Side-chain swaps in an antibody Fv modelled against V-type ATP synthase subunit F

The target is V-type ATP synthase subunit F from Candidatus Heimdallarchaeota archaeon LC_3.

Target sequence: MRITAVADEQTCTWLKMSGIGQVHPINDPSEAGDILKQLAKDIDLAIVLITPEVAKANSRIVQANLAKKDVFPIMLELPIGETSSGLQDLISSALGIEFEL

Starting Fv, with its heavy (HC) and light (LC) chains each numbered sequentially: VH: QVQLQQSGAELAKPGASVNLSCKASGYTFTDNPTHWVKQRPGQGLEWIGYIGAFLDRTSYNQQFKDKATLTADKSSSTAYMQLSRLTYEDSSVYYCARQDDVDENGYPAIDVWGTGTTVTVSS VL: DVLMTQIPLSLPVSLGDQASISCRSSQNLQIFNGANFFEWYLQKPGQSPKLLIYKASDRASGVPDRFSGSGSGTDFTLKISRVEAEDLGVYYCFQSLQSPKTFGSGTKLEIK

All structures and binding changes described here are computed predictions, not laboratory measurements.

The first variant is LC I31F, in CDR-L1, where the isoleucine lies against target D70 and F72. It comes out behind the starting design in the prediction. No reliable pose emerges, so it can only be inferred that a rigid ring is too bulky beside this target loop. The starting design remains the incumbent, the best so far and the base for the next variant.

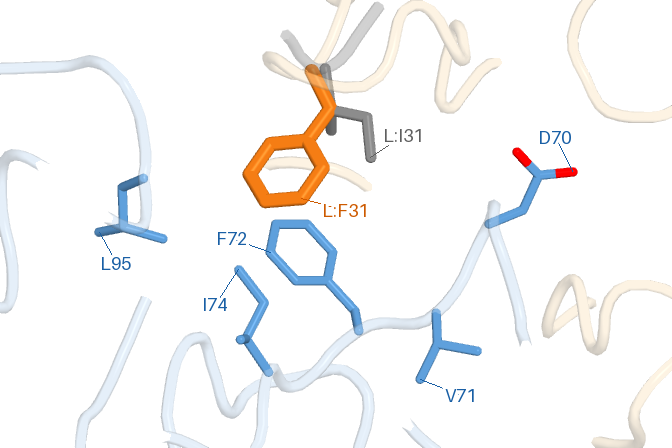
LC I31F near target D70, V71, F72, I74 and L95, with the old side chain in gray, the new one in orange and target residues in blue. Each close-up shows one of several predicted models, with close polar atoms joined by dashes; the description keeps to bonds found in a majority of the models.

HC P33F replaces a CDR-H1 proline that rests on target K41, at the end of a helix. The prediction puts it ahead, and it becomes the incumbent. The phenylalanine keeps the K41 contact and extends to target D42, probably helping because its broad face covers more of the lysine's hydrocarbon stem and the surface beside it.

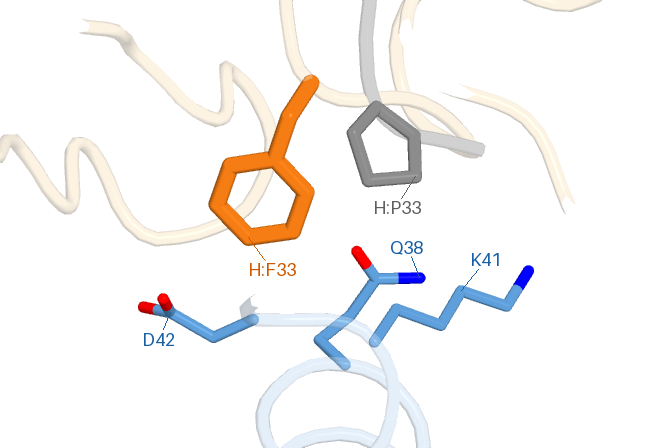
HC P33F with target Q38, K41 and D42.

The next variant joins HC F33I/Y50V with LC S96E. HC F33 covers target K41 and D42, while HC Y50, in CDR-H2, lies along target D42 and D44, hydrogen-bonding to the former and to the backbone of the latter. LC S96, in CDR-L3, grazes target I43. This combination falls far behind in the prediction and is dropped. The complex cannot be placed with confidence. Removing two rings and adding a carboxylate near an acidic loop could each hurt, but their effects cannot be separated.

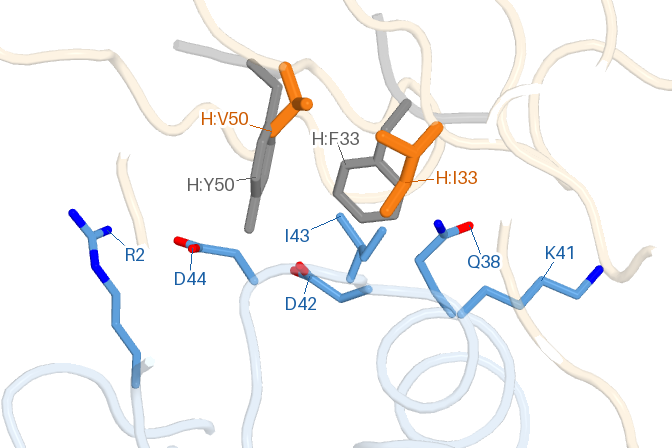
HC F33I/Y50V with target R2, Q38 and K41 to D44.

LC F38L alters a CDR-L1 residue that has no lasting contact with the target. It comes out about level in the prediction, so the incumbent stays. The leucine likewise stays clear of the target, which may explain the indifference, although a backbone hydrogen bond appears between LC A35 and target D70.

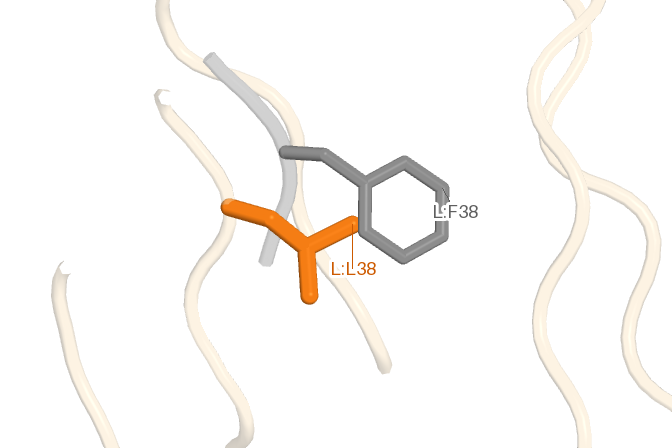
LC F38L, with no target residue near enough to draw.

In HC S59I/P108W, the CDR-H2 serine being replaced touches and hydrogen-bonds to target D44, and the CDR-H3 proline sits against target I43. The pair finishes far behind in the prediction and is discarded. It yields no dependable structure. Isoleucine cannot supply the serine's hydrogen bond, and tryptophan may overfill the space beside target I43; either or both could be responsible.

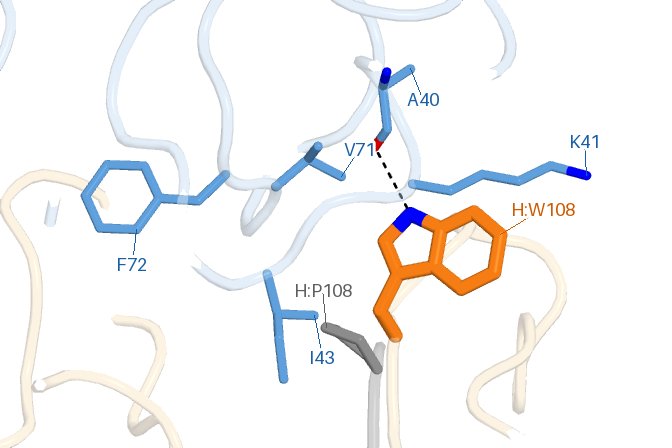
HC P108W with target A40, K41, I43, V71 and F72.

HC Y50S/F54K changes two aromatic residues of CDR-H2. The tyrosine engages target D42 and D44, and the phenylalanine leans on target D34 and Q38 along the helix. The prediction leaves this variant far behind, and neither swap is kept. The binding pose is uncertain. Much flat packing surface is removed at once, which a lysine presumably cannot make up for even near target D34.

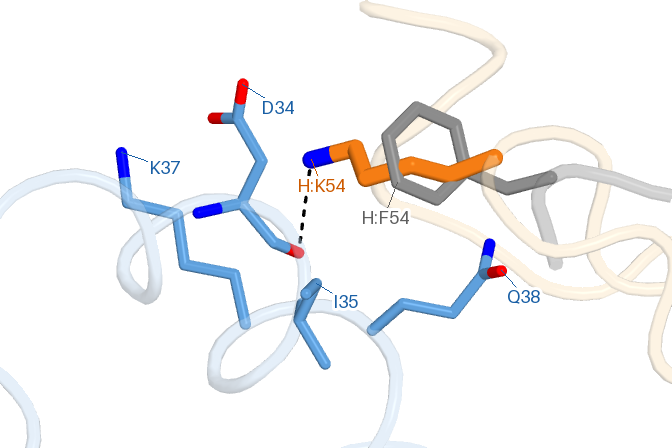
HC F54K with target D34, I35, K37 and Q38.

HC P108L returns to the CDR-H3 proline beside target I43. It comes out ahead in the prediction and is carried forward with HC F33. The leucine reaches both target K41 and I43. Elsewhere, HC D100 forms a salt bridge with target K41, the HC F54 backbone bonds to target Q38, and HC Y50 trades its hydrogen bond to the target D44 backbone for one to target R2. A medium aliphatic side chain seems to fill this nonpolar spot better, and releasing the proline's constraint may also let the loop settle.

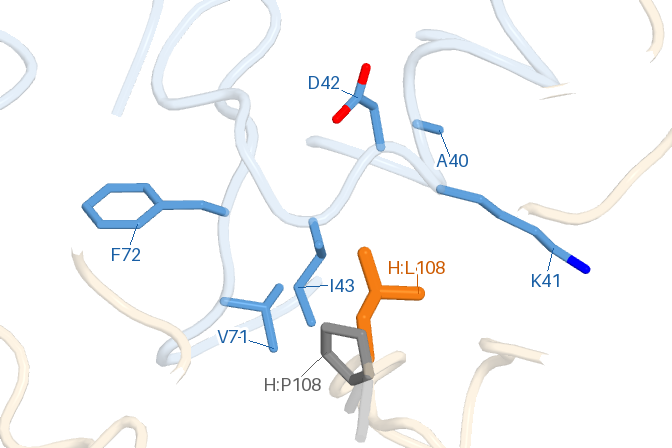
HC P108L with target A40 to I43, V71 and F72.

HC D31S swaps a CDR-H1 aspartate that only brushes target Q38 and K41. The predicted result is essentially a tie, and the aspartate is retained. The serine still skims target K41, while LC F37 loses contact with target M1. Despite the nearby lysine, the negative charge at this position appears to contribute little.

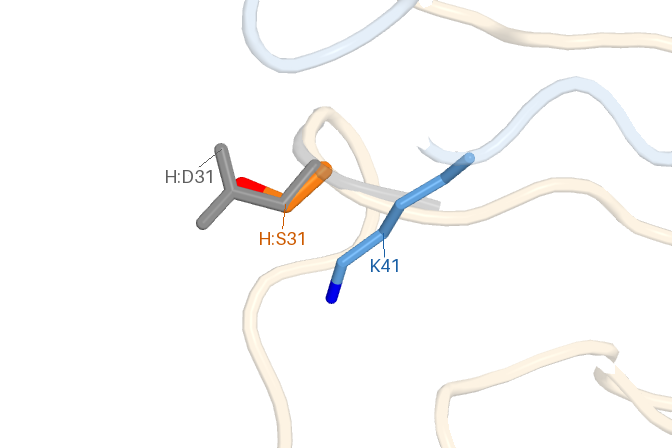
HC D31S with target K41.

HC G52T adds a side chain to a CDR-H2 glycine that makes faint contact with target Q38. In the prediction it ends up far behind, so the glycine stays. No trustworthy pose is found. A branched side chain may crowd the spot where this loop meets the target helix, or disturb a backbone shape that glycine allows.

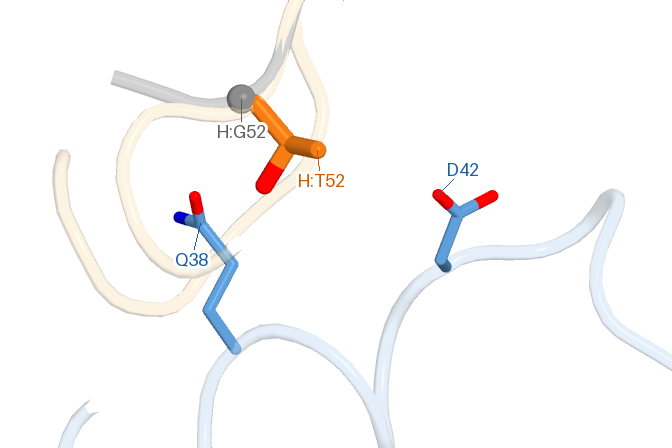
HC G52T, laid onto the earlier design's pose, with target Q38 and D42.

LC F32K replaces a CDR-L1 phenylalanine that contacts target L95. The variant runs about even with the incumbent in the prediction and is not adopted. The lysine just reaches target G96. HC N105 gains a hydrogen bond to the target K69 backbone, and the HC F54 backbone loses its bond to target Q38. The contact with target L95 is apparently dispensable at this stage, or its loss is offset.

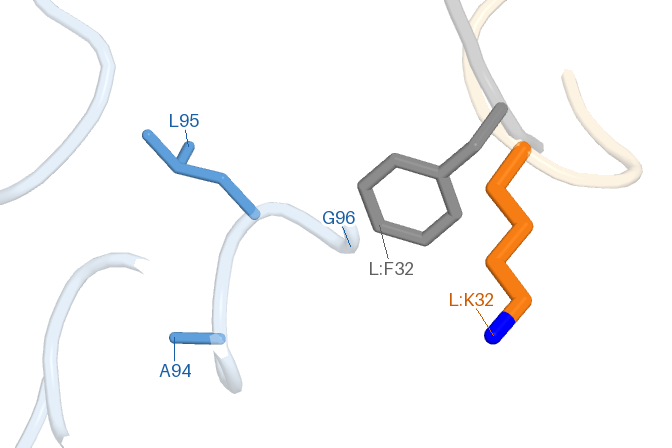
LC F32K with target A94, L95 and G96.

HC D100G removes the CDR-H3 aspartate that pairs with target K41. This swap comes out behind in the prediction and is set aside. The glycine makes no steady contact. Although the HC D31 backbone picks up a hydrogen bond to target K41, HC F54 loses its backbone bond to target Q38, HC R57 leaves target H24, and LC F37 leaves target M1. The salt bridge probably helps hold the interface in register, though a more flexible loop could also contribute.

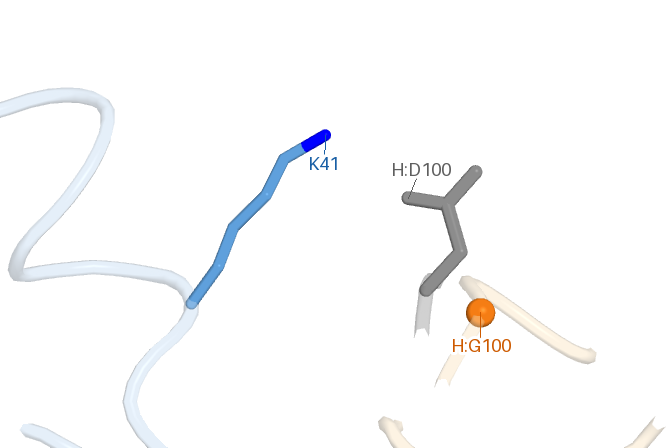
HC D100G with target K41.

LC A35S/F37Y adds two hydroxyl groups to CDR-L1, where the alanine touches target D70 and the phenylalanine lies against target M1 and F72. The pair moves ahead in the prediction, and both swaps enter the incumbent. The serine hydrogen-bonds to the backbone of target D70 and the tyrosine to that of target F72, while LC I31 gains contact with target V71. The exposed backbone of this target loop plausibly welcomes polar partners, but neither swap can be credited alone.

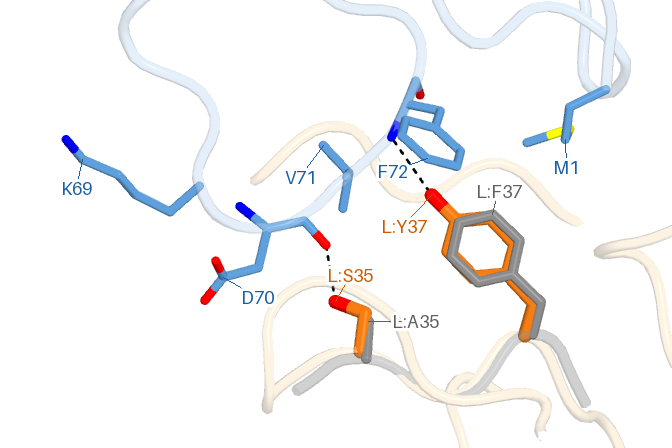
LC A35S/F37Y with target M1 and K69 to F72.

HC G106F puts a ring in place of a CDR-H3 glycine that lightly touches target K68 and V71. The prediction shows no real change, and the incumbent stands. The phenylalanine settles against target K68, and HC D101 gains a salt bridge with target K41. There seems to be room for bulk here, but covering a flexible surface lysine may be worth little.

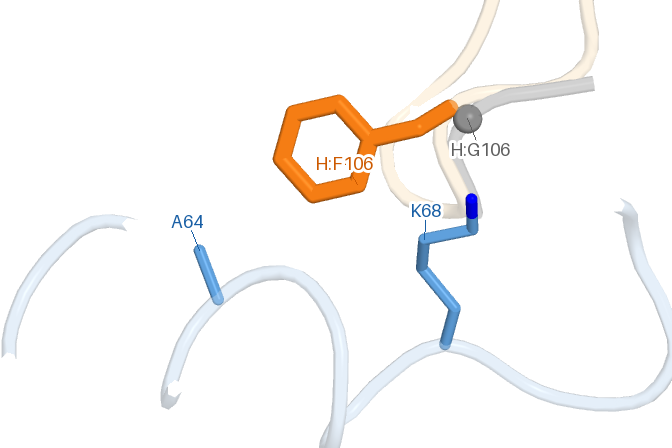
HC G106F with target A64 and K68.

HC L55N/Q99D is combined with LC F32G. HC L55, in CDR-H2, nestles against target I35, Q38 and L39, and its backbone bonds to Q38. HC Q99, in CDR-H3, hydrogen-bonds to the target K41 backbone and touches target I43, and LC F32 now only grazes target L95. The variant lands far behind in the prediction and is dropped. The asparagine hardly reaches target I35 and Q38, the aspartate keeps the I43 contact but cannot donate the hydrogen bond, and the glycine skims target L95 and G96. HC T30, F33 and F54 also lose contacts with the helix, although LC L97 gains a backbone bond to target M1. A looser grip on the helix is the likely cause, with no single swap isolated.

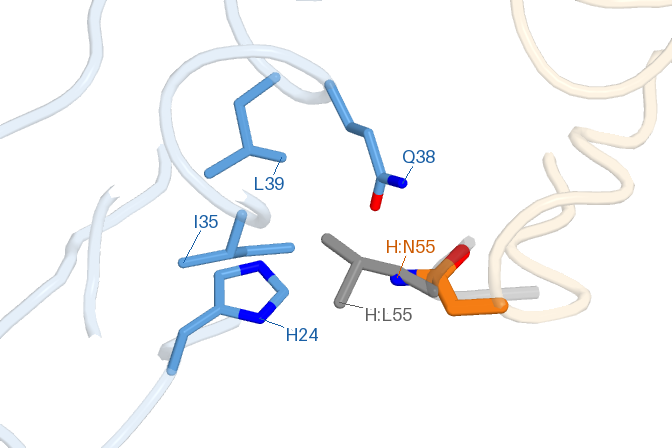
HC L55N with target H24, I35, Q38 and L39.

HC G52S revisits the CDR-H2 glycine next to target Q38. It comes out behind in the prediction and is not kept. The serine makes the same marginal contact. HC D31 and Y50 gain hydrogen bonds to target K41 and D44, respectively, but HC F33 loses target Q38, HC L55 loses target I35, and HC R57 loses its bond to target H24. Since serine costs less than threonine did, the site appears to tolerate a side chain less as it grows.

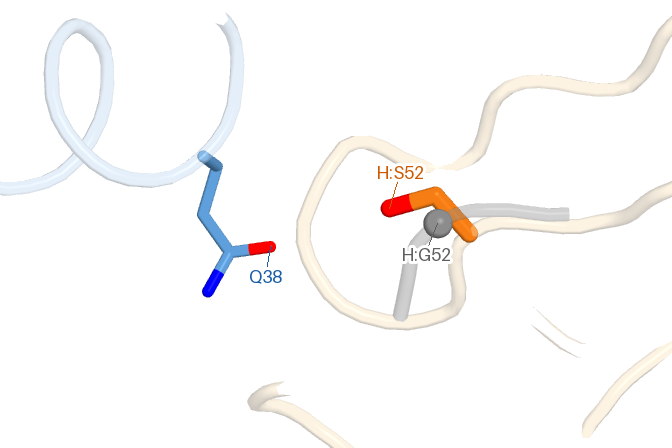
HC G52S with target Q38.

HC Y50L/F54Y/Y107K alters three aromatic residues. HC Y50 spans target D42 to D44 and hydrogen-bonds to target R2 and D42, HC F54 covers target D34, I35 and Q38, and HC Y107, in CDR-H3, rests on target V71. The prediction places the variant far behind, leaving the incumbent unchanged. The leucine only brushes target I43 and D44, the new tyrosine keeps D34 and Q38 but not I35, and the lysine scarcely meets V71. HC R57 gains a salt bridge with target D44 while leaving target H24 and L39, and HC F33 slips off target Q38. Every variant replacing HC Y50 has fared poorly, which suggests that it matters, but each carried other swaps.

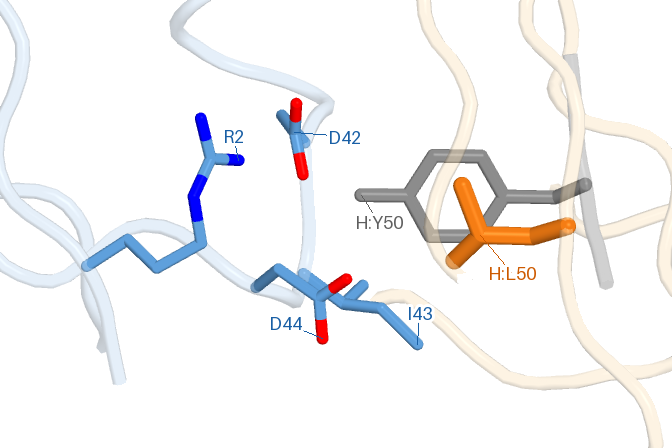
HC Y50L with target R2, D42, I43 and D44.

The next variant pairs HC D56E with LC S35P/L97G. The CDR-H2 aspartate makes slight contact with target Q38, the CDR-L1 serine bonds to the target D70 backbone, and the CDR-L3 leucine lies on target M1 and F72. It comes out ahead in the prediction, and all three swaps are carried forward. The glutamate remains marginal, the proline only grazes target D70, and the glycine has no stable contact. HC D31 now touches target K37, the HC N32 backbone bonds to target Q38, and HC Y50 shifts its hydrogen bonding from target R2 and D42 to D44. The swapped residues' own contacts do not explain the gain. The Fv may be reseating slightly, and the serine's hydrogen bond is evidently not essential.

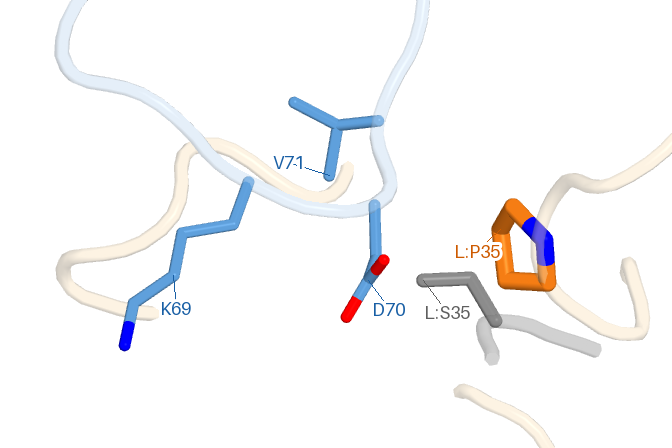
LC S35P with target K69, D70 and V71.

HC L108Y replaces the CDR-H3 leucine that contacts target K41 and I43. It drops far behind in the prediction, and the leucine is kept. The tyrosine holds target K41 but loses I43. HC Y50 returns to target D42 and the HC D31 backbone bonds to target K41, while HC D31, N32 and L55 lose their contacts with target K37, Q38 and H24, respectively. Together with the earlier tryptophan variant, this suggests a space that fits leucine but not a large ring.

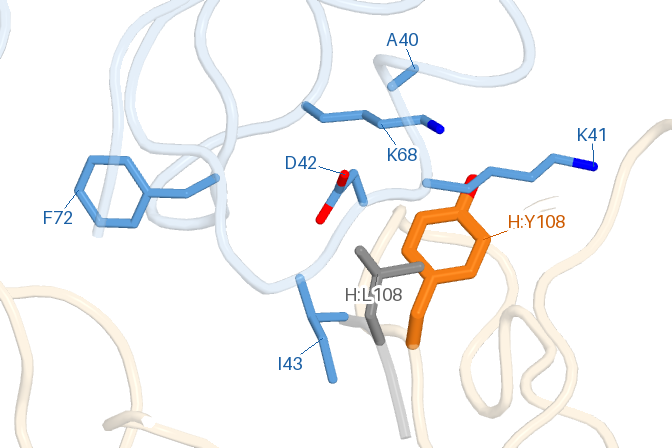
HC L108Y with target A40 to I43, K68 and F72.

The best design overall carries HC P33F/D56E/P108L and LC A35P/F37Y/L97G. It comes out far ahead of the starting design in the prediction, and its interface is modelled with confidence.

Final sequence: VH: QVQLQQSGAELAKPGASVNLSCKASGYTFTDNFTHWVKQRPGQGLEWIGYIGAFLERTSYNQQFKDKATLTADKSSSTAYMQLSRLTYEDSSVYYCARQDDVDENGYLAIDVWGTGTTVTVSS VL: DVLMTQIPLSLPVSLGDQASISCRSSQNLQIFNGPNYFEWYLQKPGQSPKLLIYKASDRASGVPDRFSGSGSGTDFTLKISRVEAEDLGVYYCFQSGQSPKTFGSGTKLEIK

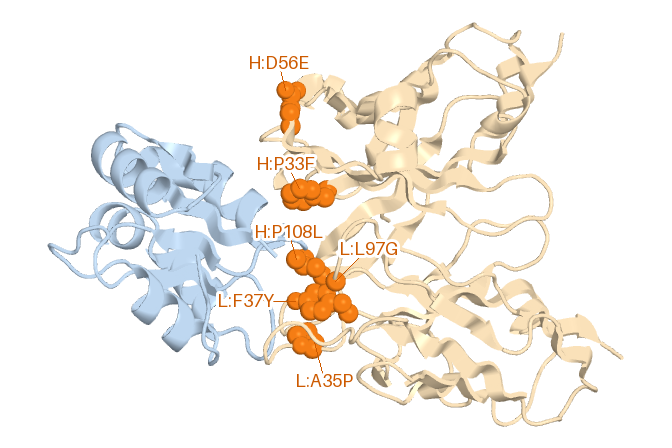
The final complex, with the target in pale blue, the binder in pale orange and the side chains that differ from the start as orange spheres.

Against this target, the predictions favor a close heavy-chain grip on the helix from target D34 to K41 and the loop that follows it. Single swaps support an aromatic ring at HC 33 over target K41, a medium aliphatic residue at HC 108 against target K41 and I43, an aspartate at HC 100 to pair with target K41, and glycine at HC 52. HC Y50, F54, L55 and Q99 also look worth keeping for their packing and hydrogen bonds, although they were changed only in combination. In the final model, HC R57 and LC K101 supply positive partners for target D42 and D44.

On the light chain, the predictions favor isoleucine over phenylalanine at LC 31 and, less certainly, tyrosine at LC 37, both ending up against target M1 and F72. LC F32 finishes among target F72, L95, I97 and F99, though it tolerated lysine earlier. HC 31, HC 106 and LC 38 are indifferent to the swaps tried. The predictions argue against large rings at HC 108, even small side chains at HC 52, loss of the HC 100 carboxylate, and stripping away the aromatic and aliphatic surface of CDR-H2.